# Reading a nanobody interface on a bat UPAR/Ly6 protein

The starting design is a 116-residue nanobody that rests all three of its binding loops, the CDRs, against strands and loops of a UPAR/Ly6 domain-containing protein from vesper bats (Vespertilionidae). Structures and the effects of edits are inferred from computer prediction, not measured.

Target sequence: ALRCFKCDLLNATGVCEHGEGSCQAMGSQECFLRKVYEDDRFQYGYQGCRDLCISMFILKPNTLVTIECCHDVSFCNRL

Starting nanobody: EVKLVESGGGLVQPGGSLRLSCAASGSTFIPRIMGWYRQTPGKQRDLVADISRSGNTIYGDSVKGRFTISRDNTKNTVYLQMNSLKPEDTAVYYCYGVLSNGRQYWGQGTQVTVSS

Computed backbone of the complex, before any changes:
């Protein structure tokens, strides 16, 4: 079964401050990584298991949010 | 390169206990996740338990309430206390570790046999 990193808050240095662990991707879930950048600098992120995951990015003034989905190998949702 | 070395396996009667240990060496990085899988002949590896650096744990359904995983980050070692052992727990137990970059390391395995 596919296993993923879990983290409720990745800080700007890539360290998990809250909710560090792992999760099992059940059914159609994939490994999920969301990253928030402000002024082209990584600020914080999230890792987990997500249903209906679609890789994409969202551009706003001064903010970039990236969403990366993967299922090729366990723990692929790494920074 | 990280090396994982298991110890503590062996033969035990049903209802008995064993404590497995696994030490990680060869790296200054503490693995983000450490844990155990087990494999019986002819079957795929099954998750037994894993534990994060901060102590958050996951257990396989068949071992909940009987096995306890813990880790000592100062020794870079993970432990598995196995109580109330059943013949169904007979398997090769593999330690594993996962670094923050997703790289996984596996031990060579230690045999646990539960038999009367």
């Amino acid at each position: 079964a596919l296993r993923c990193f879990k983290c409720d808050l990745l800080n700007a240095t890539g360290v998990c401050e809250h909710g560090e662990g792992s999760c099992q991707a059940m059914g159609s879930q994939e490994c999920f990584l969301r990253k928030v950048y402000e002024d082209d600098r990584f600020q914080y992120g999230y890792q987990g298991c997500r249903d209906l995951c679609i890789s994409m990015f969202i551009l706003k003034p001064n903010t970039l949010v990236t969403i990366e989905c993967c299922h090729d190998v366990s723990f692929c949702n790494r920074l | 390169e990280v090396k994982l070395v298991e110890s503590g396996g062996g033969l035990v009667q049903p209802g008995g206990s064993l404590r497995l240990s696994c030490a990680a060496s060869g790296s200054t990085f503490i693995p983000r996740i450490m844990g155990w899988y087990r494999q019986t002949p002819g079957k795929q590896r099954d998750l037994v338990a894993d534990i994060s650096r901060s102590g958050n744990t996951i257990y396989g359904d068949s071992v909940k309430g009987r096995f306890t995983i813990s880790r000592d980050n100062t020794k870079n070692t993970v432990y598995l206390q196995m109580n109330s052992l059943k013949p169904e727990d007979t398997a090769v137990y593999y330690c594993y570790g996962v670094l923050s970059n997703g790289r996984q390391y596996w031990g060579q395995g230690t045999q646990v046999t539960v038999s009367s």

Numbering is sequential along each chain, with no antibody scheme applied. In CDR1, Arg32 lies against target Phe5 and Glu20, forms a salt bridge with that glutamate, and hydrogen-bonds to Gln47 and the Lys6 backbone. Binder Ile33 rests on target Gly21.

In CDR2, Asp50 pairs with target Arg3 and hydrogen-bonds to Ser22, while binder Ser52, Arg53 and Asn56 gather around target Glu20. In CDR3, Val98 covers target Phe5 and Phe75, Gln104 also meets Phe75, and the Asn101 backbone hydrogen-bonds to target Arg78.

## The loops facing target Phe5 and Glu20

The first variant combines L99F and G102D in CDR3, and it underperforms the start by a wide margin in silico. Leu99 only grazes target Phe5, and Gly102 lightly touches Phe5, Phe75 and Arg78. The variant has no reliably predicted placement. Added bulk or charge may disturb the loop, but the edits cannot be judged separately.

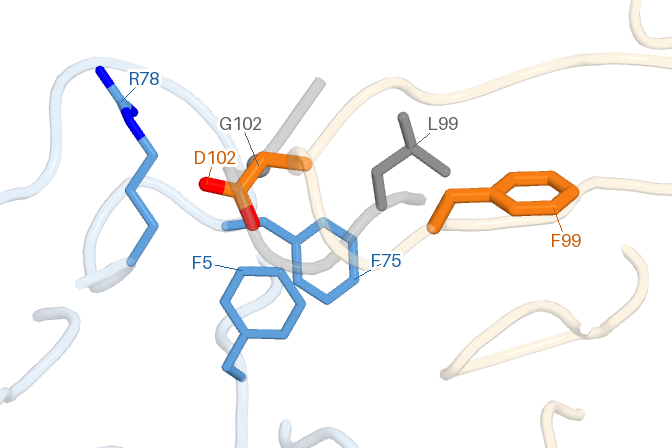
L99F and G102D beside target Phe5, Phe75 and Arg78, with old side chains gray, new ones orange and target residues blue. These views use one predicted model apiece and draw its polar contacts as dashes; only those that persist from model to model count as bonds in the text.

S52D, in CDR2, also underperforms badly. Ser52 sits against target Glu20 and hydrogen-bonds to its backbone, whereas aspartate yields no dependable pose. A larger side chain probably crowds this spot, and its negative charge may repel the glutamate.

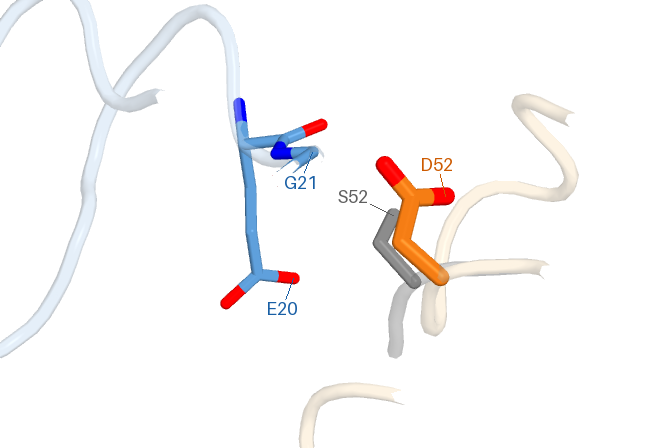
S52D beside target Glu20 and Gly21.

Pairing R32T in CDR1 with V98G in CDR3 gives a variant that strongly underperforms. Threonine lacks the reach and charge for arginine's salt bridge to target Glu20, and glycine has no side chain to cover Phe5 and Phe75. Either loss could explain why the complex becomes uncertain. The start remains the working design.

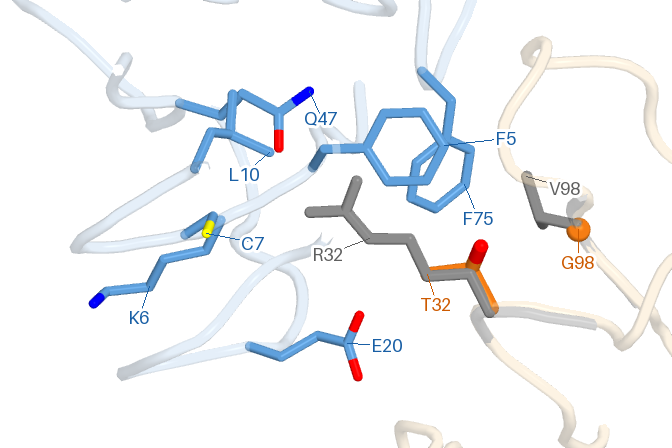
R32T and V98G laid onto the earlier pose, with target Phe5, Lys6, Cys7, Leu10, Glu20, Gln47 and Phe75.

## The target strands at Arg3, Phe5 and Ser22

With S54N and I58T in CDR2, the variant performs about level with the working design. Before and after, position 54 skims target Glu20 and position 58 skims Arg3 and Ser22. Such marginal contacts may leave room for different side chains. Neither edit is kept.

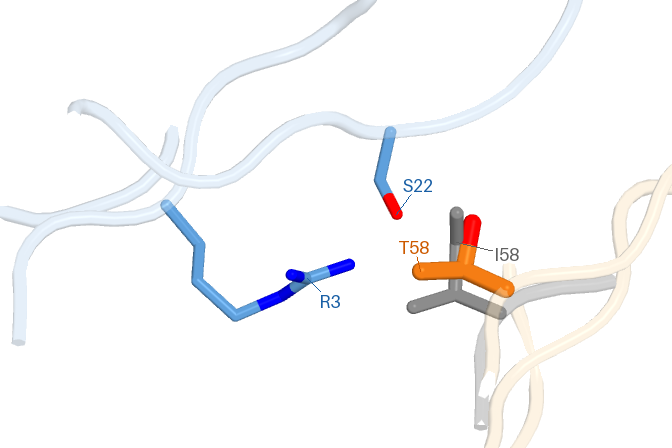
I58T beside target Arg3 and Ser22.

L99I in CDR3 makes no appreciable difference and is set aside. Leucine and isoleucine are similarly sized and hydrophobic, and each just brushes target Phe5.

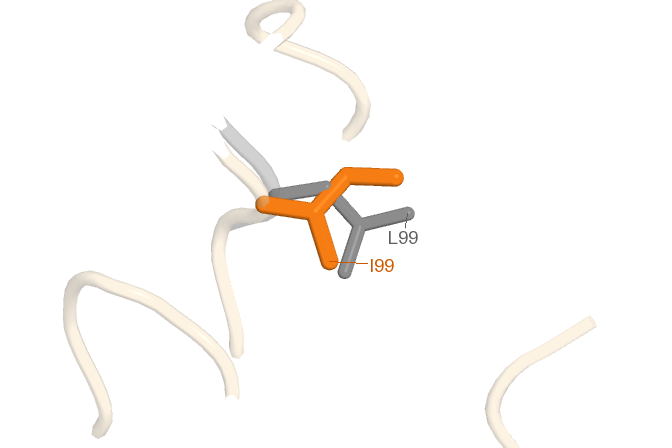
L99I, with no target residue close enough to be drawn.

Together, D50W in CDR2 and N101Y in CDR3 underperform severely, leaving no trustworthy pose. Tryptophan cannot reproduce aspartate's salt bridge to target Arg3 and would likely disrupt the hydrogen bond to Ser22. Asn101 reaches target Arg78 through its backbone, which tyrosine could in principle do too, although the large ring may also contribute to the decline.

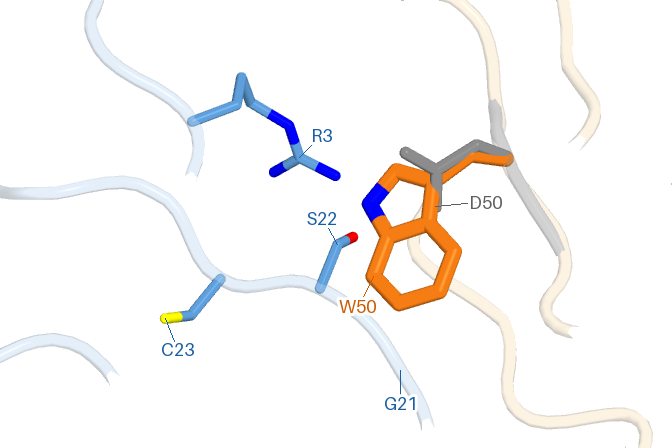
D50W laid onto the earlier pose, with target Arg3, Gly21, Ser22 and Cys23.

The CDR1 edit I33L roughly matches the working design. Isoleucine rests on target Gly21, while leucine also reaches Phe5, Ser22 and Phe75. Touching more of the target does not necessarily improve predicted binding, and Ile33 stays.

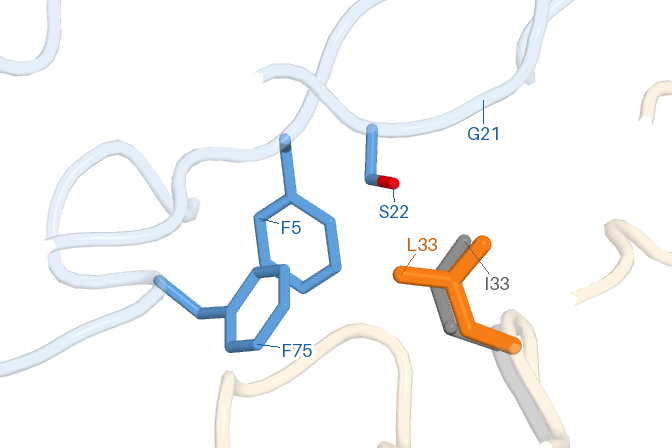
I33L beside target Phe5, Gly21, Ser22 and Phe75.

## CDR3 and the target's phenylalanine pair

G102H, on its own, underperforms by a large margin. Glycine makes only glancing contact with target Phe5, Phe75 and Arg78, yet with histidine the nanobody cannot be placed reliably. Glycine may matter because it takes up little room, or because it allows a backbone turn that other residues resist.

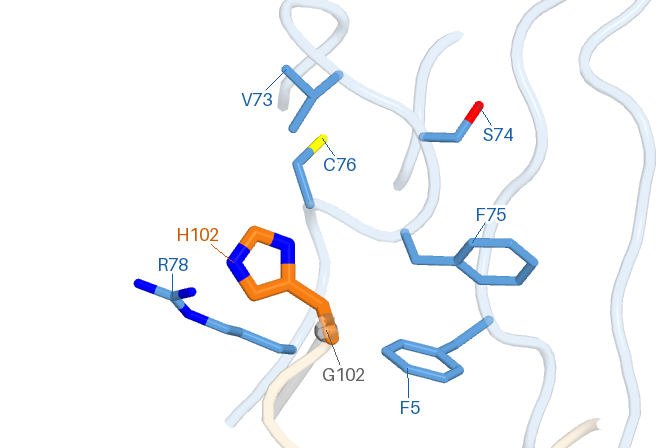
G102H beside target Phe5, Val73, Ser74, Phe75, Cys76 and Arg78.

A variant carrying V98T and N101T underperforms sharply, with no convincing pose. Threonine resembles valine in shape but would bring a hydroxyl to target Phe5 and Phe75, whose rings suit a nonpolar partner. At binder position 101, its branching might shift the backbone that bonds to target Arg78. Either edit could be responsible.

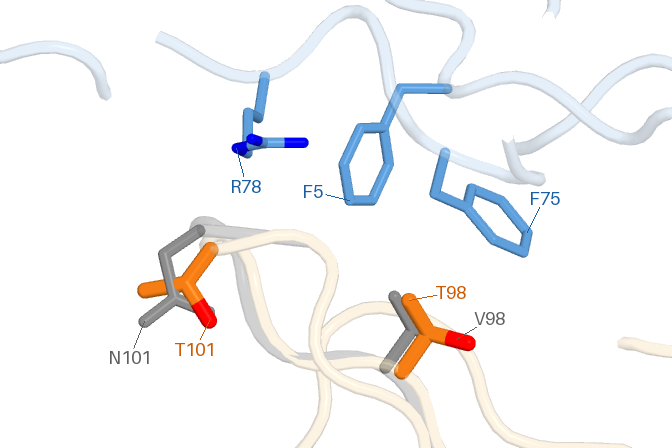
V98T and N101T beside target Phe5, Phe75 and Arg78.

S100L with G102A likewise underperforms heavily. Ser100 only skirts target Phe5 and Arg78, and Gly102 lightly meets both along with Phe75. The new contacts cannot be read with confidence. Even a methyl group may be too much at position 102, though the leucine confounds that inference.

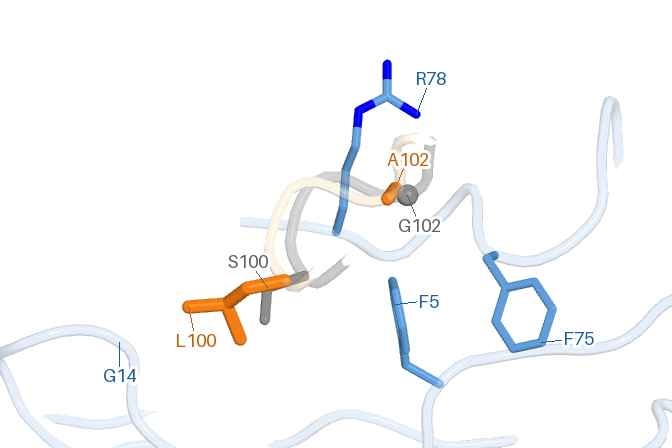
S100L and G102A with target Phe5, Gly14, Phe75 and Arg78.

At the same positions, S100Y and G102F greatly underperform the working design. Aromatic rings replace small, lightly contacting residues, and no settled complex emerges. This fits a need for glycine at 102 without isolating it.

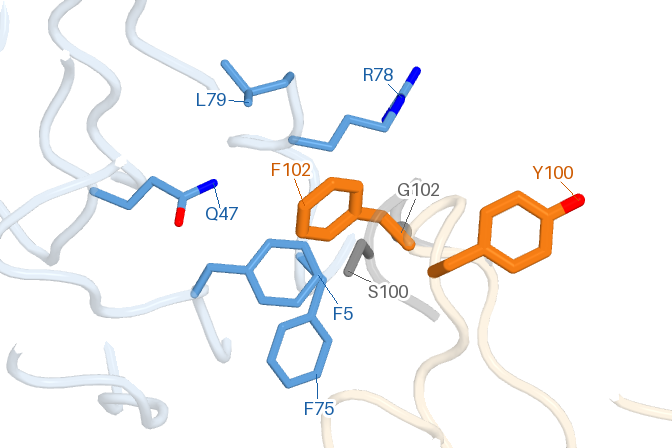
S100Y and G102F laid onto the earlier pose, with target Phe5, Gln47, Phe75, Arg78 and Leu79.

When R32P in CDR1 accompanies V98N in CDR3, the variant underperforms drastically and its placement is uncertain. Proline cannot supply arginine's bonds to target Lys6, Glu20 and Gln47, while asparagine would set a polar amide against Phe5 and Phe75. Both are plausible costs. The working design is still the start.

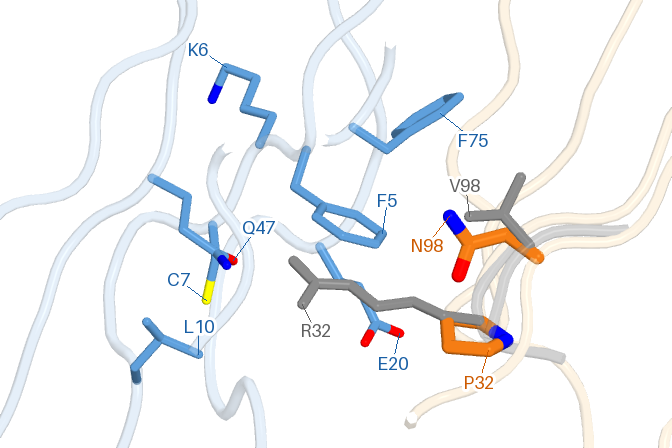
R32P and V98N laid onto the earlier pose, with target Phe5, Lys6, Cys7, Leu10, Glu20, Gln47 and Phe75.

## The target loops at Glu20 and Arg78

P31F in CDR1 and S52A in CDR2 together outperform the start in silico, and this variant becomes the working design. Neither proline nor phenylalanine at 31 contacts the target consistently. Ala52 gives up serine's hydrogen bond to the backbone of target Glu20 but still nestles against that residue. A snug methyl group or an altered CDR1 shape might help, but the contacts do not explain the gain.

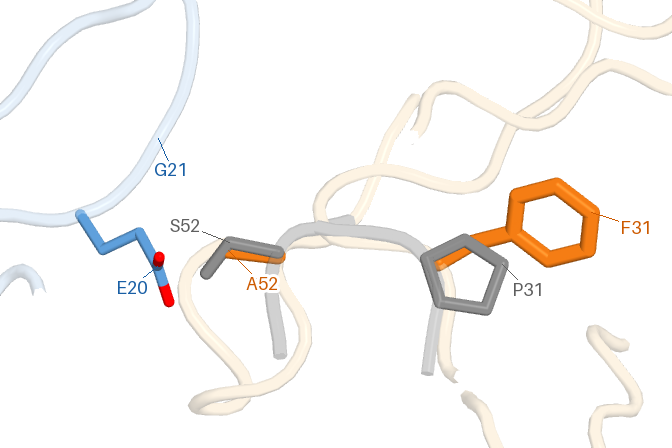
P31F and S52A, with target Glu20 and Gly21.

Adding R53H in CDR2 outperforms that new working design, and the edit is carried forward. Arginine's salt bridge to target Glu20 gives way to a faint touch from histidine. Meanwhile, binder Ser54 now lies against Glu20 and hydrogen-bonds to it through both backbone and side chain. The neighbor's new contacts may more than repay the lost charge pair, so it is worth looking beyond the edited residue.

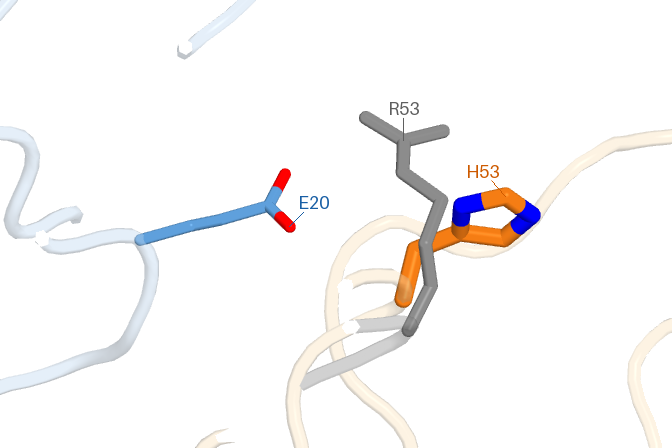
R53H beside target Glu20.

The CDR3 pair Y96N and N101S outperforms in turn, and both edits join the working design. Tyr96 grazes target Arg3, whereas Asn96 has no consistent target contact. Asn101 by now only brushes target Arg78, and serine does the same. These contacts offer no clear reason for the improvement, and neither edit can take sole credit.

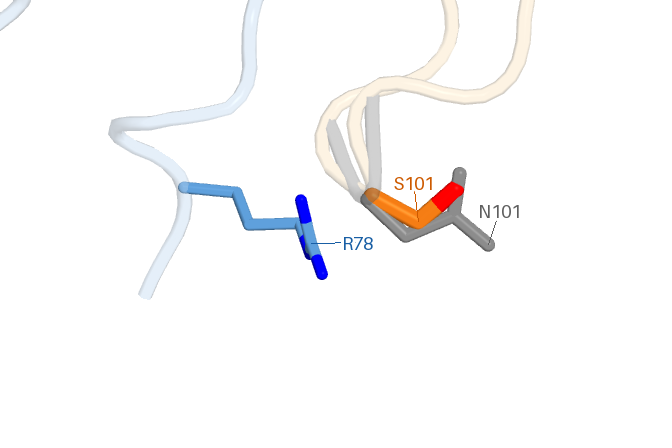
N101S beside target Arg78.

Back in CDR2, A52L underperforms by a wide margin and is dropped. Alanine fits against target Glu20, but leucine gives no reliable pose. Since aspartate also fares poorly here while serine and alanine are accommodated, limited space is the simplest inference.

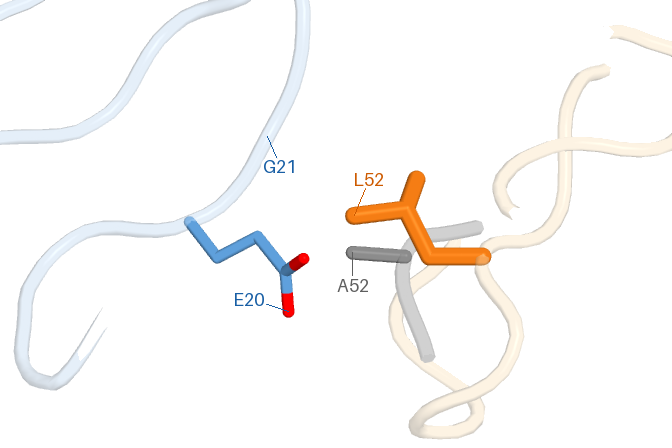
A52L beside target Glu20 and Gly21.

## The whole interface

The best design overall carries P31F, S52A, R53H, Y96N and N101S. It far outperforms the start in silico, and its interface is predicted with confidence.

Final nanobody: EVKLVESGGGLVQPGGSLRLSCAASGSTFIFRIMGWYRQTPGKQRDLVADIAHSGNTIYGDSVKGRFTISRDNTKNTVYLQMNSLKPEDTAVYYCNGVLSSGRQYWGQGTQVTVSS

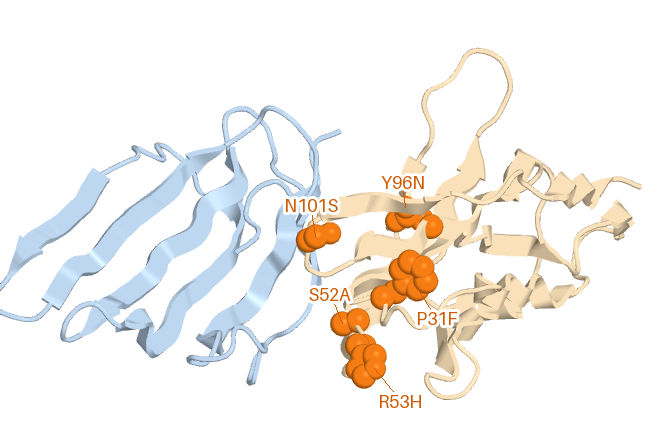
The final complex, with the target pale blue, the binder pale orange and side chains that differ from the start as orange spheres.

The predictions favor a binder that meets the target's charges with Arg32 against Glu20 and Asp50 against Arg3, and covers target Phe5 and Phe75 with nonpolar Val98, supported by Gln104. The case for positions 32, 50 and 98 rests on their contacts and on paired edits.

Around target Glu20, they favor a small residue at binder position 52, histidine over arginine at 53, and hydrogen bonds from Ser54 and Asn56. Isoleucine and leucine serve about equally at 33 and 99.

They argue against bulky or acidic side chains at 52, losing the charge at 32 or 50, polar residues or glycine at 98, and replacing Gly102, however slight its contacts appear.